# Fitting a minibinder to ribonuclease P protein component 2

The surface this binder covers is made of two helices and the edge of a neighboring β-sheet. One helix presents small alanines and a cysteine beside a serine, a lysine and an arginine, the other adds a glutamine and leucines, and the sheet exposes phenylalanines. It belongs to ribonuclease P protein component 2 from Halobacteria, a subunit of the enzyme that trims precursor tRNAs.

Target sequence: MKHLPKHLQPRYRYLAVEFTLAHERSVTREEFQKACWVSARQLLGDTGSANCGLQVVKFTFNNEHGKAIVRVRRNTESKARAAIACIAKISDTPAFIFIRGTSGTVRSCEEKYLHGPSL

Starting binder, 90 residues: QHEREERRREREREREELEEQFEESVDELLDLKVELYREMRRERRGNGRGDGARRRRIERIRKLIKRVRKRLIEKIKEFDEMMEEMDRQQ

In silico complex, binder last:
Amino acid sequence: MKHLPKHLQPRYRYLAVEFTLAHERSVTREEFQKACWVSARQLLGDTGSANCGLQVVKFTFNNEHGKAIVRVRRNTESKARAAIACIAKISDTPAFIFIRGTSGTVRSCEEKYLHGPSL
Amino acid sequence: QHEREERRREREREREELEEQFEESVDELLDLKVELYREMRRERRGNGRGDGARRRRIERIRKLIKRVRKRLIEKIKEFDEMMEEMDRQQ
């Protein structure tokens, strides 16, 4: 597989994530961020989760449905996808996580995958 | 010398196979989560028409999700151990 030289490759990848809750409650960015970090630590261990550099950089929540853009370090996308896919709860509420796609910029991620109606 | 190079190449093939299996498991997990959501949405919209069969399907999907998650944890451990061993031998 052909790759760009490393000095030309983006340092981050952006994951388009949607989620819905099993029942009504509000979810904050901080709660979702913690759910991501908890799952990453459980799946990848302390070092693996730290290497992902996982950070929620965009977050909206409306009625049971959330949309987020999650930034991760280059070359950790697969492990970060797995960690986010493994989330079963946000705080104490069962949740269903969907990963819509990935991109090299926040704008592209939002336009391609998070534009339009929720689930 | 030849035998040592052949062992290194075999380990590299094993690493690549493990990475492929990991990605397949991630895709399987994501597919199961979509299926779970769809079944639970139908249960909410069924107006009491839902029955034990749908509930049993939902529980089966939940069990499958747990199994795939456990498999992912095991594969991550195997990959990390393999990479650590390869680093020690360099």

The binder meets this surface with two helices of its own. Helix 1 runs from the target's S78 and R81, over A82, A85 and C86, to F96 and F98 on the sheet. Helix 2 lies against the target's Q42, L43 and L44.

All structures and outcomes here come from computer prediction, and none has been measured in a lab. Each variant is built on the best design so far and compared with it. Mutations always refer to the binder.

## The helical face of the target

The first variant, L29→W/R69→F, is predicted to bind more weakly. On helix 1, tryptophan keeps the leucine's contacts with the target's A85 and C86 and adds a hydrogen bond to the A85 backbone. On helix 2, phenylalanine trades the arginine's hydrogen bond to target Q42 for nonpolar contact with Q42 and L43. Meanwhile binder K33 shifts its backbone hydrogen bond from A85 to A95, and binder L30 loses target I99. The added bulk may displace these neighbors, though neither mutation can be singled out.

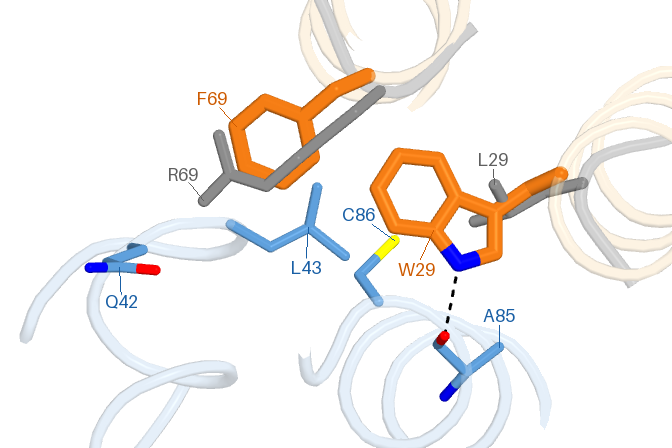
L29→W/R69→F beside target Q42, L43, A85 and C86, with old side chains in gray, new ones in orange and target residues in blue. The close-ups each come from a single predicted structure, whose polar contacts are dashed; the text follows the consensus of the predictions, so the two can differ.

With L30→F/I76→K, predicted affinity is far lower. Binder L30 sits against the target's A85 and I99, and I76 against L43 and L44. The variant cannot be placed reliably on the target, so there are no new contacts to read. A rigid ring might crowd the first site, and a charge might be unwelcome among the leucines of the second.

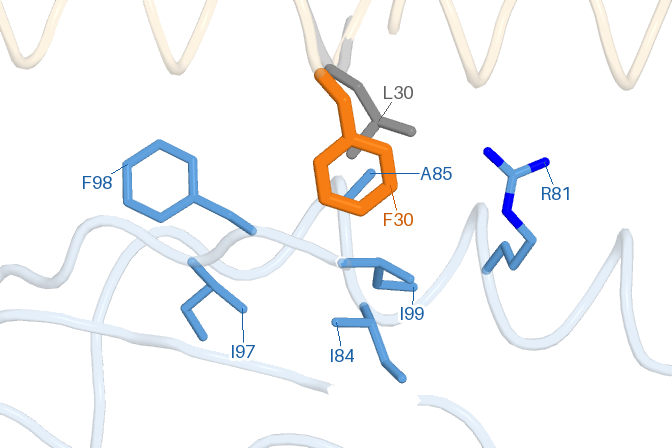
L30→F with target R81, I84, A85, I97, F98 and I99.

## Around S78 and R81

E23→Y is predicted to diminish binding sharply. The glutamate, on helix 1, hydrogen-bonds to the target's S78 and forms a salt bridge with R81. Tyrosine rests against R81 but makes neither interaction. Since this is the only mutation, it suggests that the site needs a polar partner for the serine and arginine, and that simply covering them is a poor substitute.

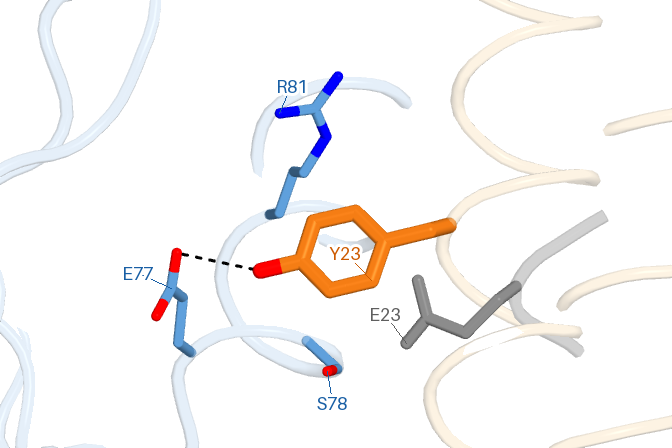
E23→Y with target E77, S78 and R81.

The pair E23→F/D27→E is also predicted to be strongly deleterious. Phenylalanine only grazes the target's S78 and R81, while the glutamate a turn along the helix preserves the aspartate's salt bridge to R81. Given the tyrosine result, losing the acid at 23 is the likelier cause.

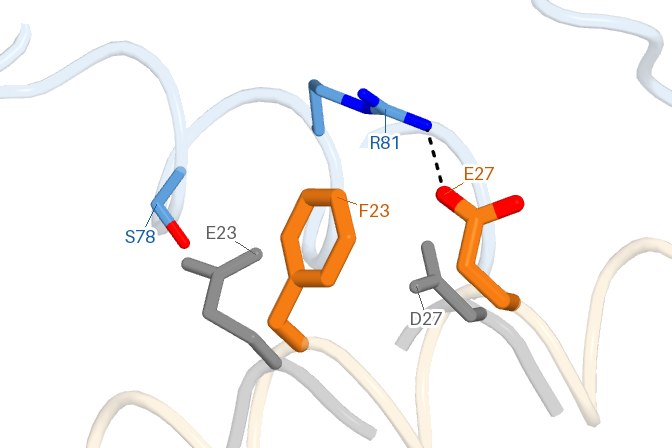
E23→F/D27→E with target S78 and R81.

## The A85 backbone and the leucine patch

K33→E/I76→F lowers predicted affinity. Binder K33 donates hydrogen bonds to the backbone of target A85 and I87, where a helix ends and leaves carbonyl oxygens available. Glutamate cannot donate to them and lies against F98 instead. Phenylalanine at 76 keeps the contacts with target L43 and L44. Binder R69 and L72 pick up contacts around C86 to A88, but V34 loses F98 and Y37 loses F96. The missing lysine is a plausible cause, although the new ring may contribute.

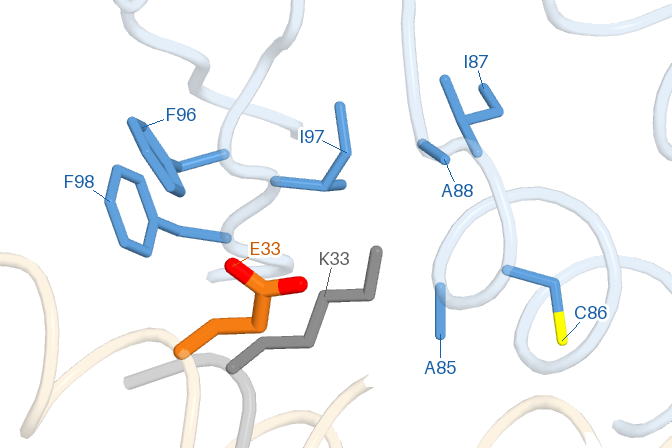
K33→E with target A85 through A88 and F96 through F98.

R69→W is predicted to be neutral. Tryptophan stays against the target's C86 and gives up the hydrogen bond to Q42, so that bond appears dispensable. With a large aromatic tolerated here, suspicion for the first variant leans toward L29→W, though that mutation is never tested alone.

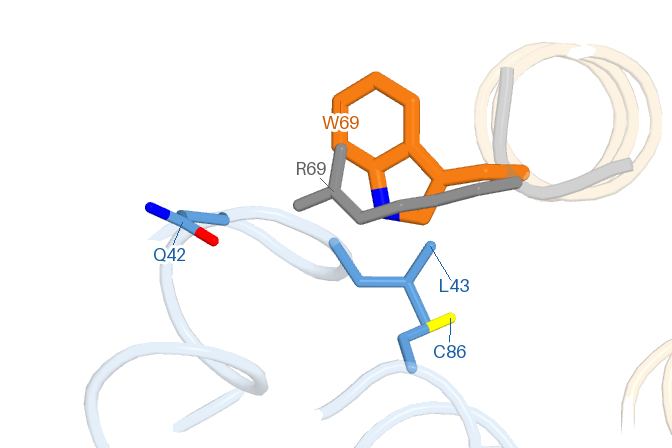
R69→W with target Q42, L43 and C86.

## The rim of the interface

Predicted binding is essentially unchanged by R41→G/R44→E. These arginines sit at the far end of helix 1, where R41 brushes the target's L119 and R44 brushes L21, A22 and E64. Neither replacement holds a lasting contact, and binder F79 comes to touch target K79. Such glancing contacts seem to contribute little.

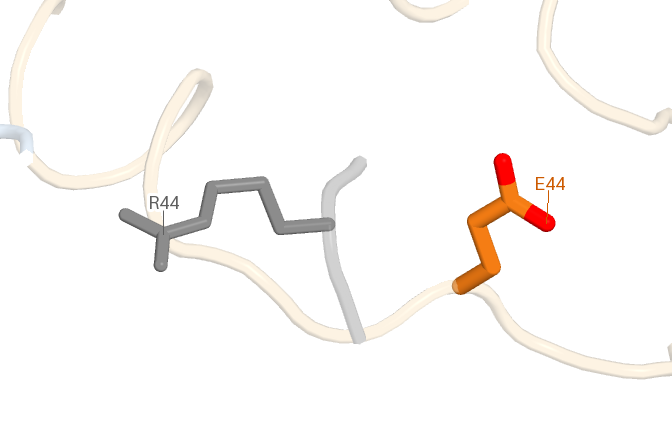
R44→E, with the old binder superimposed on the new pose and no target residue near enough to draw.

D80→A likewise leaves predicted affinity about where it was. This helix 2 position exchanges a salt bridge with the target's K79 for nonpolar contact with L44, and several helix 1 contacts reshuffle. The bridge may be worth little, as exposed ion pairs often are, or the new contacts may offset its loss. The starting design remains the best so far.

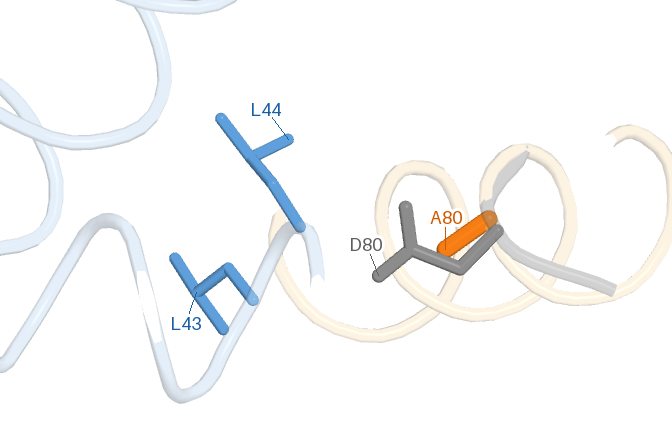
D80→A with target L43 and L44, with the old binder superimposed on the new pose.

## The acids facing R81

E23→D/K77→A is predicted to boost binding, and it becomes the best design so far. Aspartate is one carbon shorter than glutamate but keeps both the hydrogen bond to target S78 and the salt bridge to R81. Binder E19 now hydrogen-bonds to S78 as well. Position 77, on helix 2, has no regular partner before or after. A shorter acid may hold the same interactions with less flexibility to give up, but alanine could also help by favoring the helix, and the two effects are not separated.

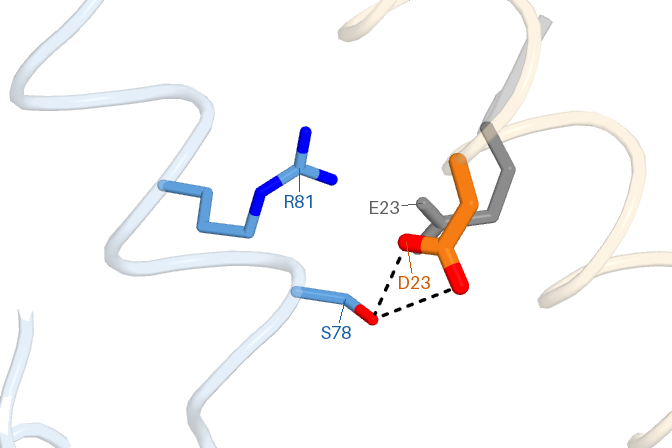
E23→D with target S78 and R81.

The variant D27→M/R41→E is predicted to bind much more weakly. Methionine drops the salt bridge to the target's R81 and finds nothing in its place. Position 41 is out of contact either way, and a contact between binder I73 and target L43, present in the best design so far, disappears. The loss at 27 is the more direct explanation, although the charge reversal at 41 could also matter.

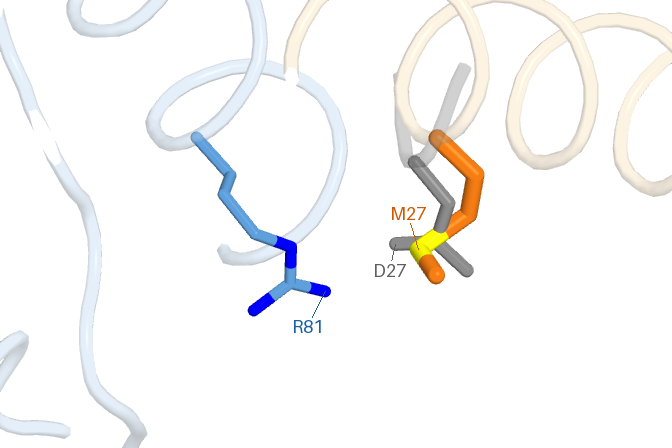
D27→M with target R81.

## Along the sheet

K33→R/Y37→F makes no appreciable difference to predicted binding. Arginine still donates a hydrogen bond to the target's A85 backbone, though it loses I87. Phenylalanine covers target T20, F96 and F98 just as tyrosine does. Another positively charged donor seems acceptable at 33, and the hydroxyl at 37 looks unnecessary.

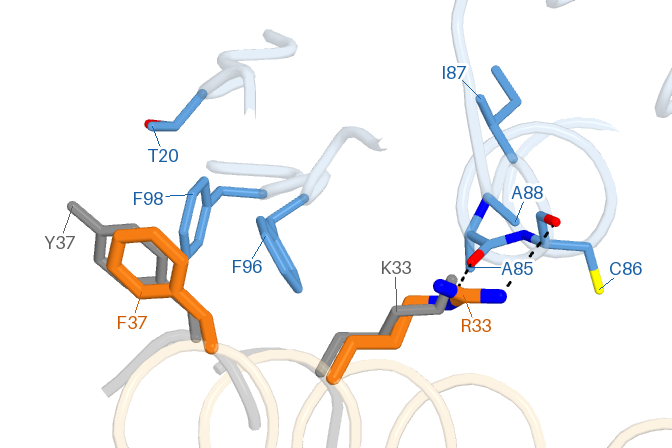
K33→R/Y37→F with target T20, A85 through A88, F96 and F98.

Y37→V is predicted to diminish binding. Valine still touches the target's F96 and F98 but no longer reaches T20. Taken with the phenylalanine variant, this suggests that a broad ring suits the flat sheet better than a short branched side chain. Valine is also less comfortable in a helix.

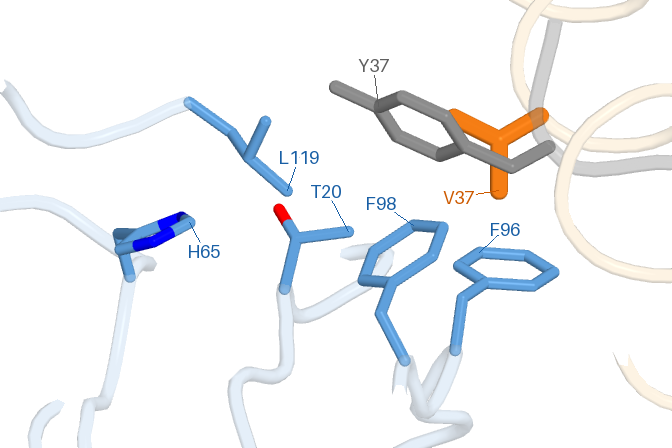
Y37→V with target T20, H65, F96, F98 and L119.

For V34→Y/R69→G, the prediction is neutral. Tyrosine takes over the valine's contact with target F98 and gains no new partner. Glycine gives up the contact with target C86, and binder I73 slips away from L43. Unless a gain and a loss are canceling, position 34 has room to spare and position 69 depends little on its side chain.

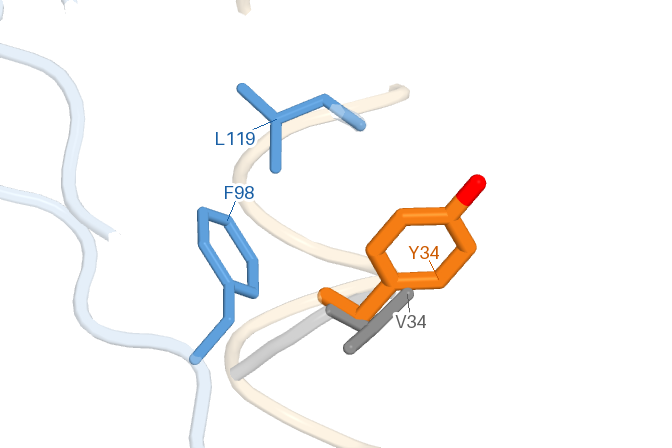
V34→Y with target F98 and L119.

## The middle of the interface

Predicted affinity is much lower for L30→K/L72→F. Lysine abandons the leucine's contacts with target A85 and I99 and only skims F98. On helix 2, phenylalanine settles against target A82 and C86, which the leucine hardly reached. The D27 salt bridge to target R81 and the E19 hydrogen bond to S78 both vanish. A positive charge near R81 could disturb this network, or the larger ring could wedge the binder out of position.

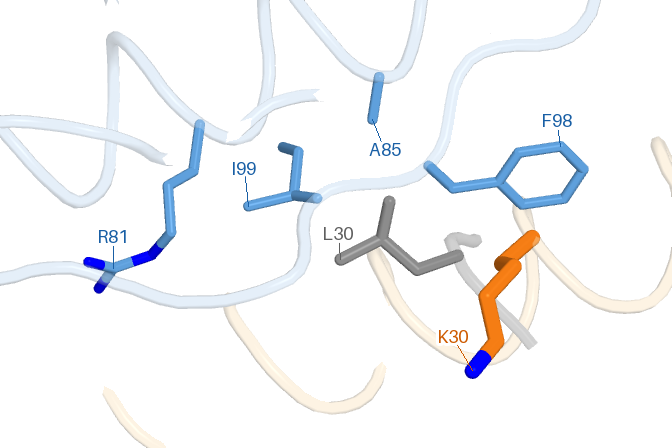
L30→K with target R81, A85, F98 and I99.

D27→N is predicted to bind about as well as the best design so far. Asparagine has the shape of aspartate without the charge, and it replaces the salt bridge to target R81 with a hydrogen bond. Set beside the methionine variant, this suggests that position 27 needs to engage the arginine but can do so while uncharged.

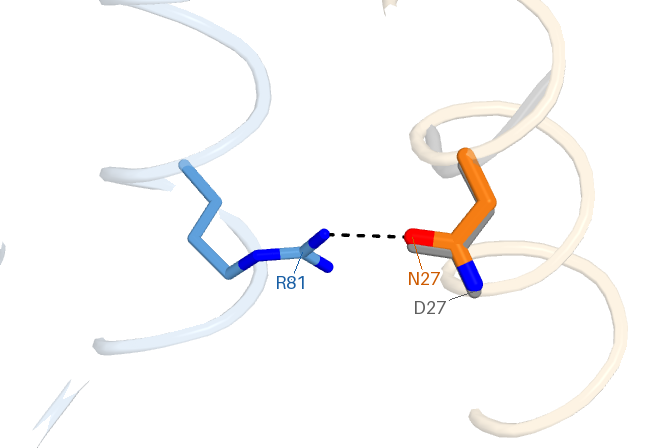
D27→N with target R81.

The single mutation K33→A is predicted to be deleterious. Alanine loses the hydrogen bonds to the backbone of target A85 and I87, and makes only faint contact with F96 and I97. This isolates what the glutamate variant could only suggest: position 33 appears to need a long side chain that donates hydrogen bonds, as lysine and arginine do.

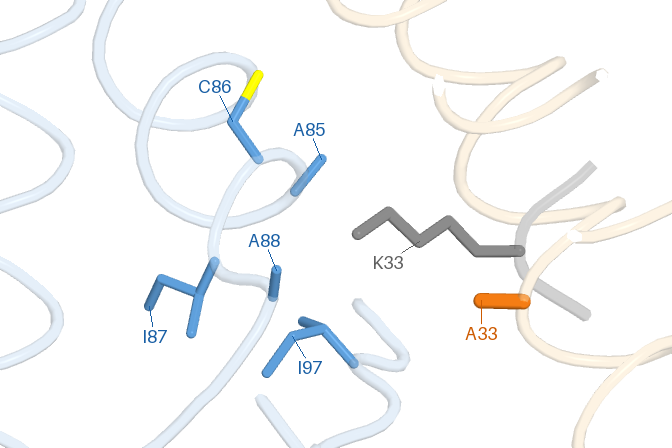
K33→A with target A85 through A88 and I97.

F22→L/L30→Q is predicted to bind more tightly, and both mutations are carried forward. Leucine at 22 keeps contact with the target's S78 and K79 but lets go of A82. Glutamine at 30 leaves A85, lies against F98 and I99, and hydrogen-bonds to the I99 backbone. Binder V26 now reaches A85, and K33 touches F98 and switches a backbone bond from I87 to I97, while E19 loses its bond to S78.

An exposed strand edge offers backbone groups that an amide can pair with and a leucine cannot. That may explain why glutamine fares differently from phenylalanine and lysine here, but each came with a second mutation, and F22→L may share the credit.

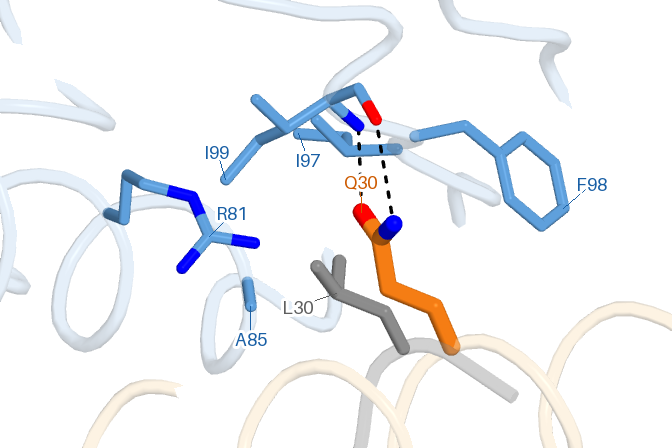
L30→Q with target R81, A85, I97, F98 and I99.

## Along helix 2

I73→K raises predicted affinity and joins the best design so far. The isoleucine sits against the target's L43, whereas lysine hydrogen-bonds to the backbone of Q42. As at position 33, a long, flexible donor reaches a backbone carbonyl, which here seems to be worth more than the nonpolar contact it replaces.

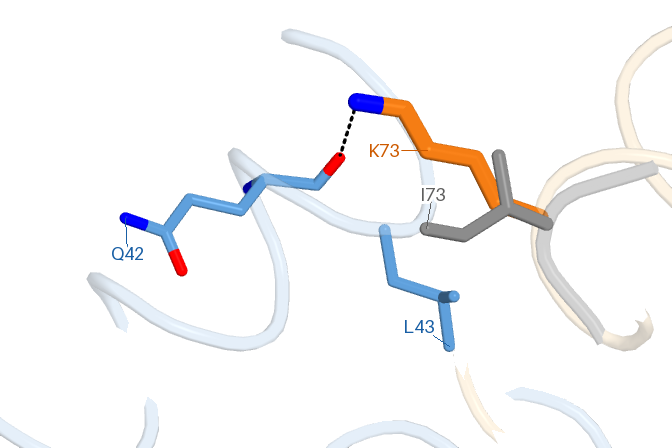
I73→K with target Q42 and L43.

I65→V is predicted to have no real effect and is not kept. Neither side chain stays in contact with the target, so removing a carbon here has little opportunity to alter the interface.

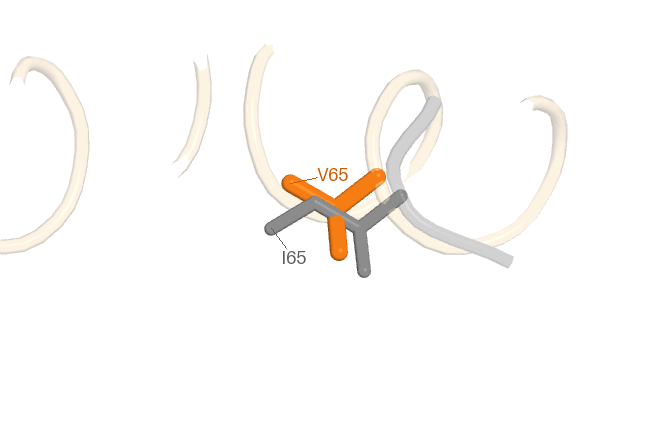
I65→V, with no target residue near enough to draw.

## The assembled interface

The best design overall carries F22→L/E23→D/L30→Q/I73→K/K77→A. It is predicted to bind far more tightly than the starting design, and its interface is modelled with confidence.

Final sequence: QHEREERRREREREREELEEQLDESVDELQDLKVELYREMRRERRGNGRGDGARRRRIERIRKLIKRVRKRLKEKIAEFDEMMEEMDRQQ

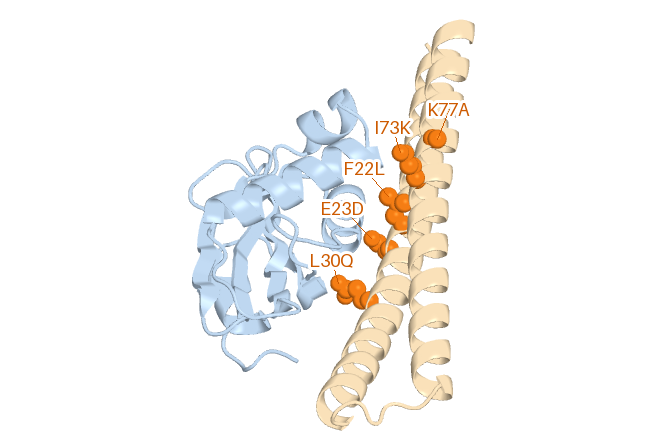
The final complex, with the target in pale blue, the binder in pale orange and the side chains that differ from the start as orange spheres.

## What this target wants

At the target's S78 and R81, the predictions favor compact polar partners: an acid at binder position 23, aspartate in the best design, and aspartate or asparagine at 27. They also favor side chains that hydrogen-bond to the target's exposed backbone. These are lysine or arginine at 33 for the region around A85, lysine at 73 for Q42, and probably glutamine at 30 for I99.

Nonpolar contacts fill in around these bonds. The predictions favor an aromatic ring at 37 over target T20 and F96. The best design also keeps V26 and L29 on the target's alanine-rich helix, L36 and M40 on F96, and I76 on L43 and L44, though none of these is tested alone. Positions 34, 65, 69 and 80 tolerate the changes tried, and the glancing contacts at 41 and 44 appear expendable.

The predictions argue against an aromatic at 23, a side chain at 27 that cannot bond to R81, removing the donor at 33 and shrinking the ring at 37. On the weaker evidence of paired mutations, they also discourage phenylalanine or lysine at 30, lysine at 76, and extra bulk at 29 or 72.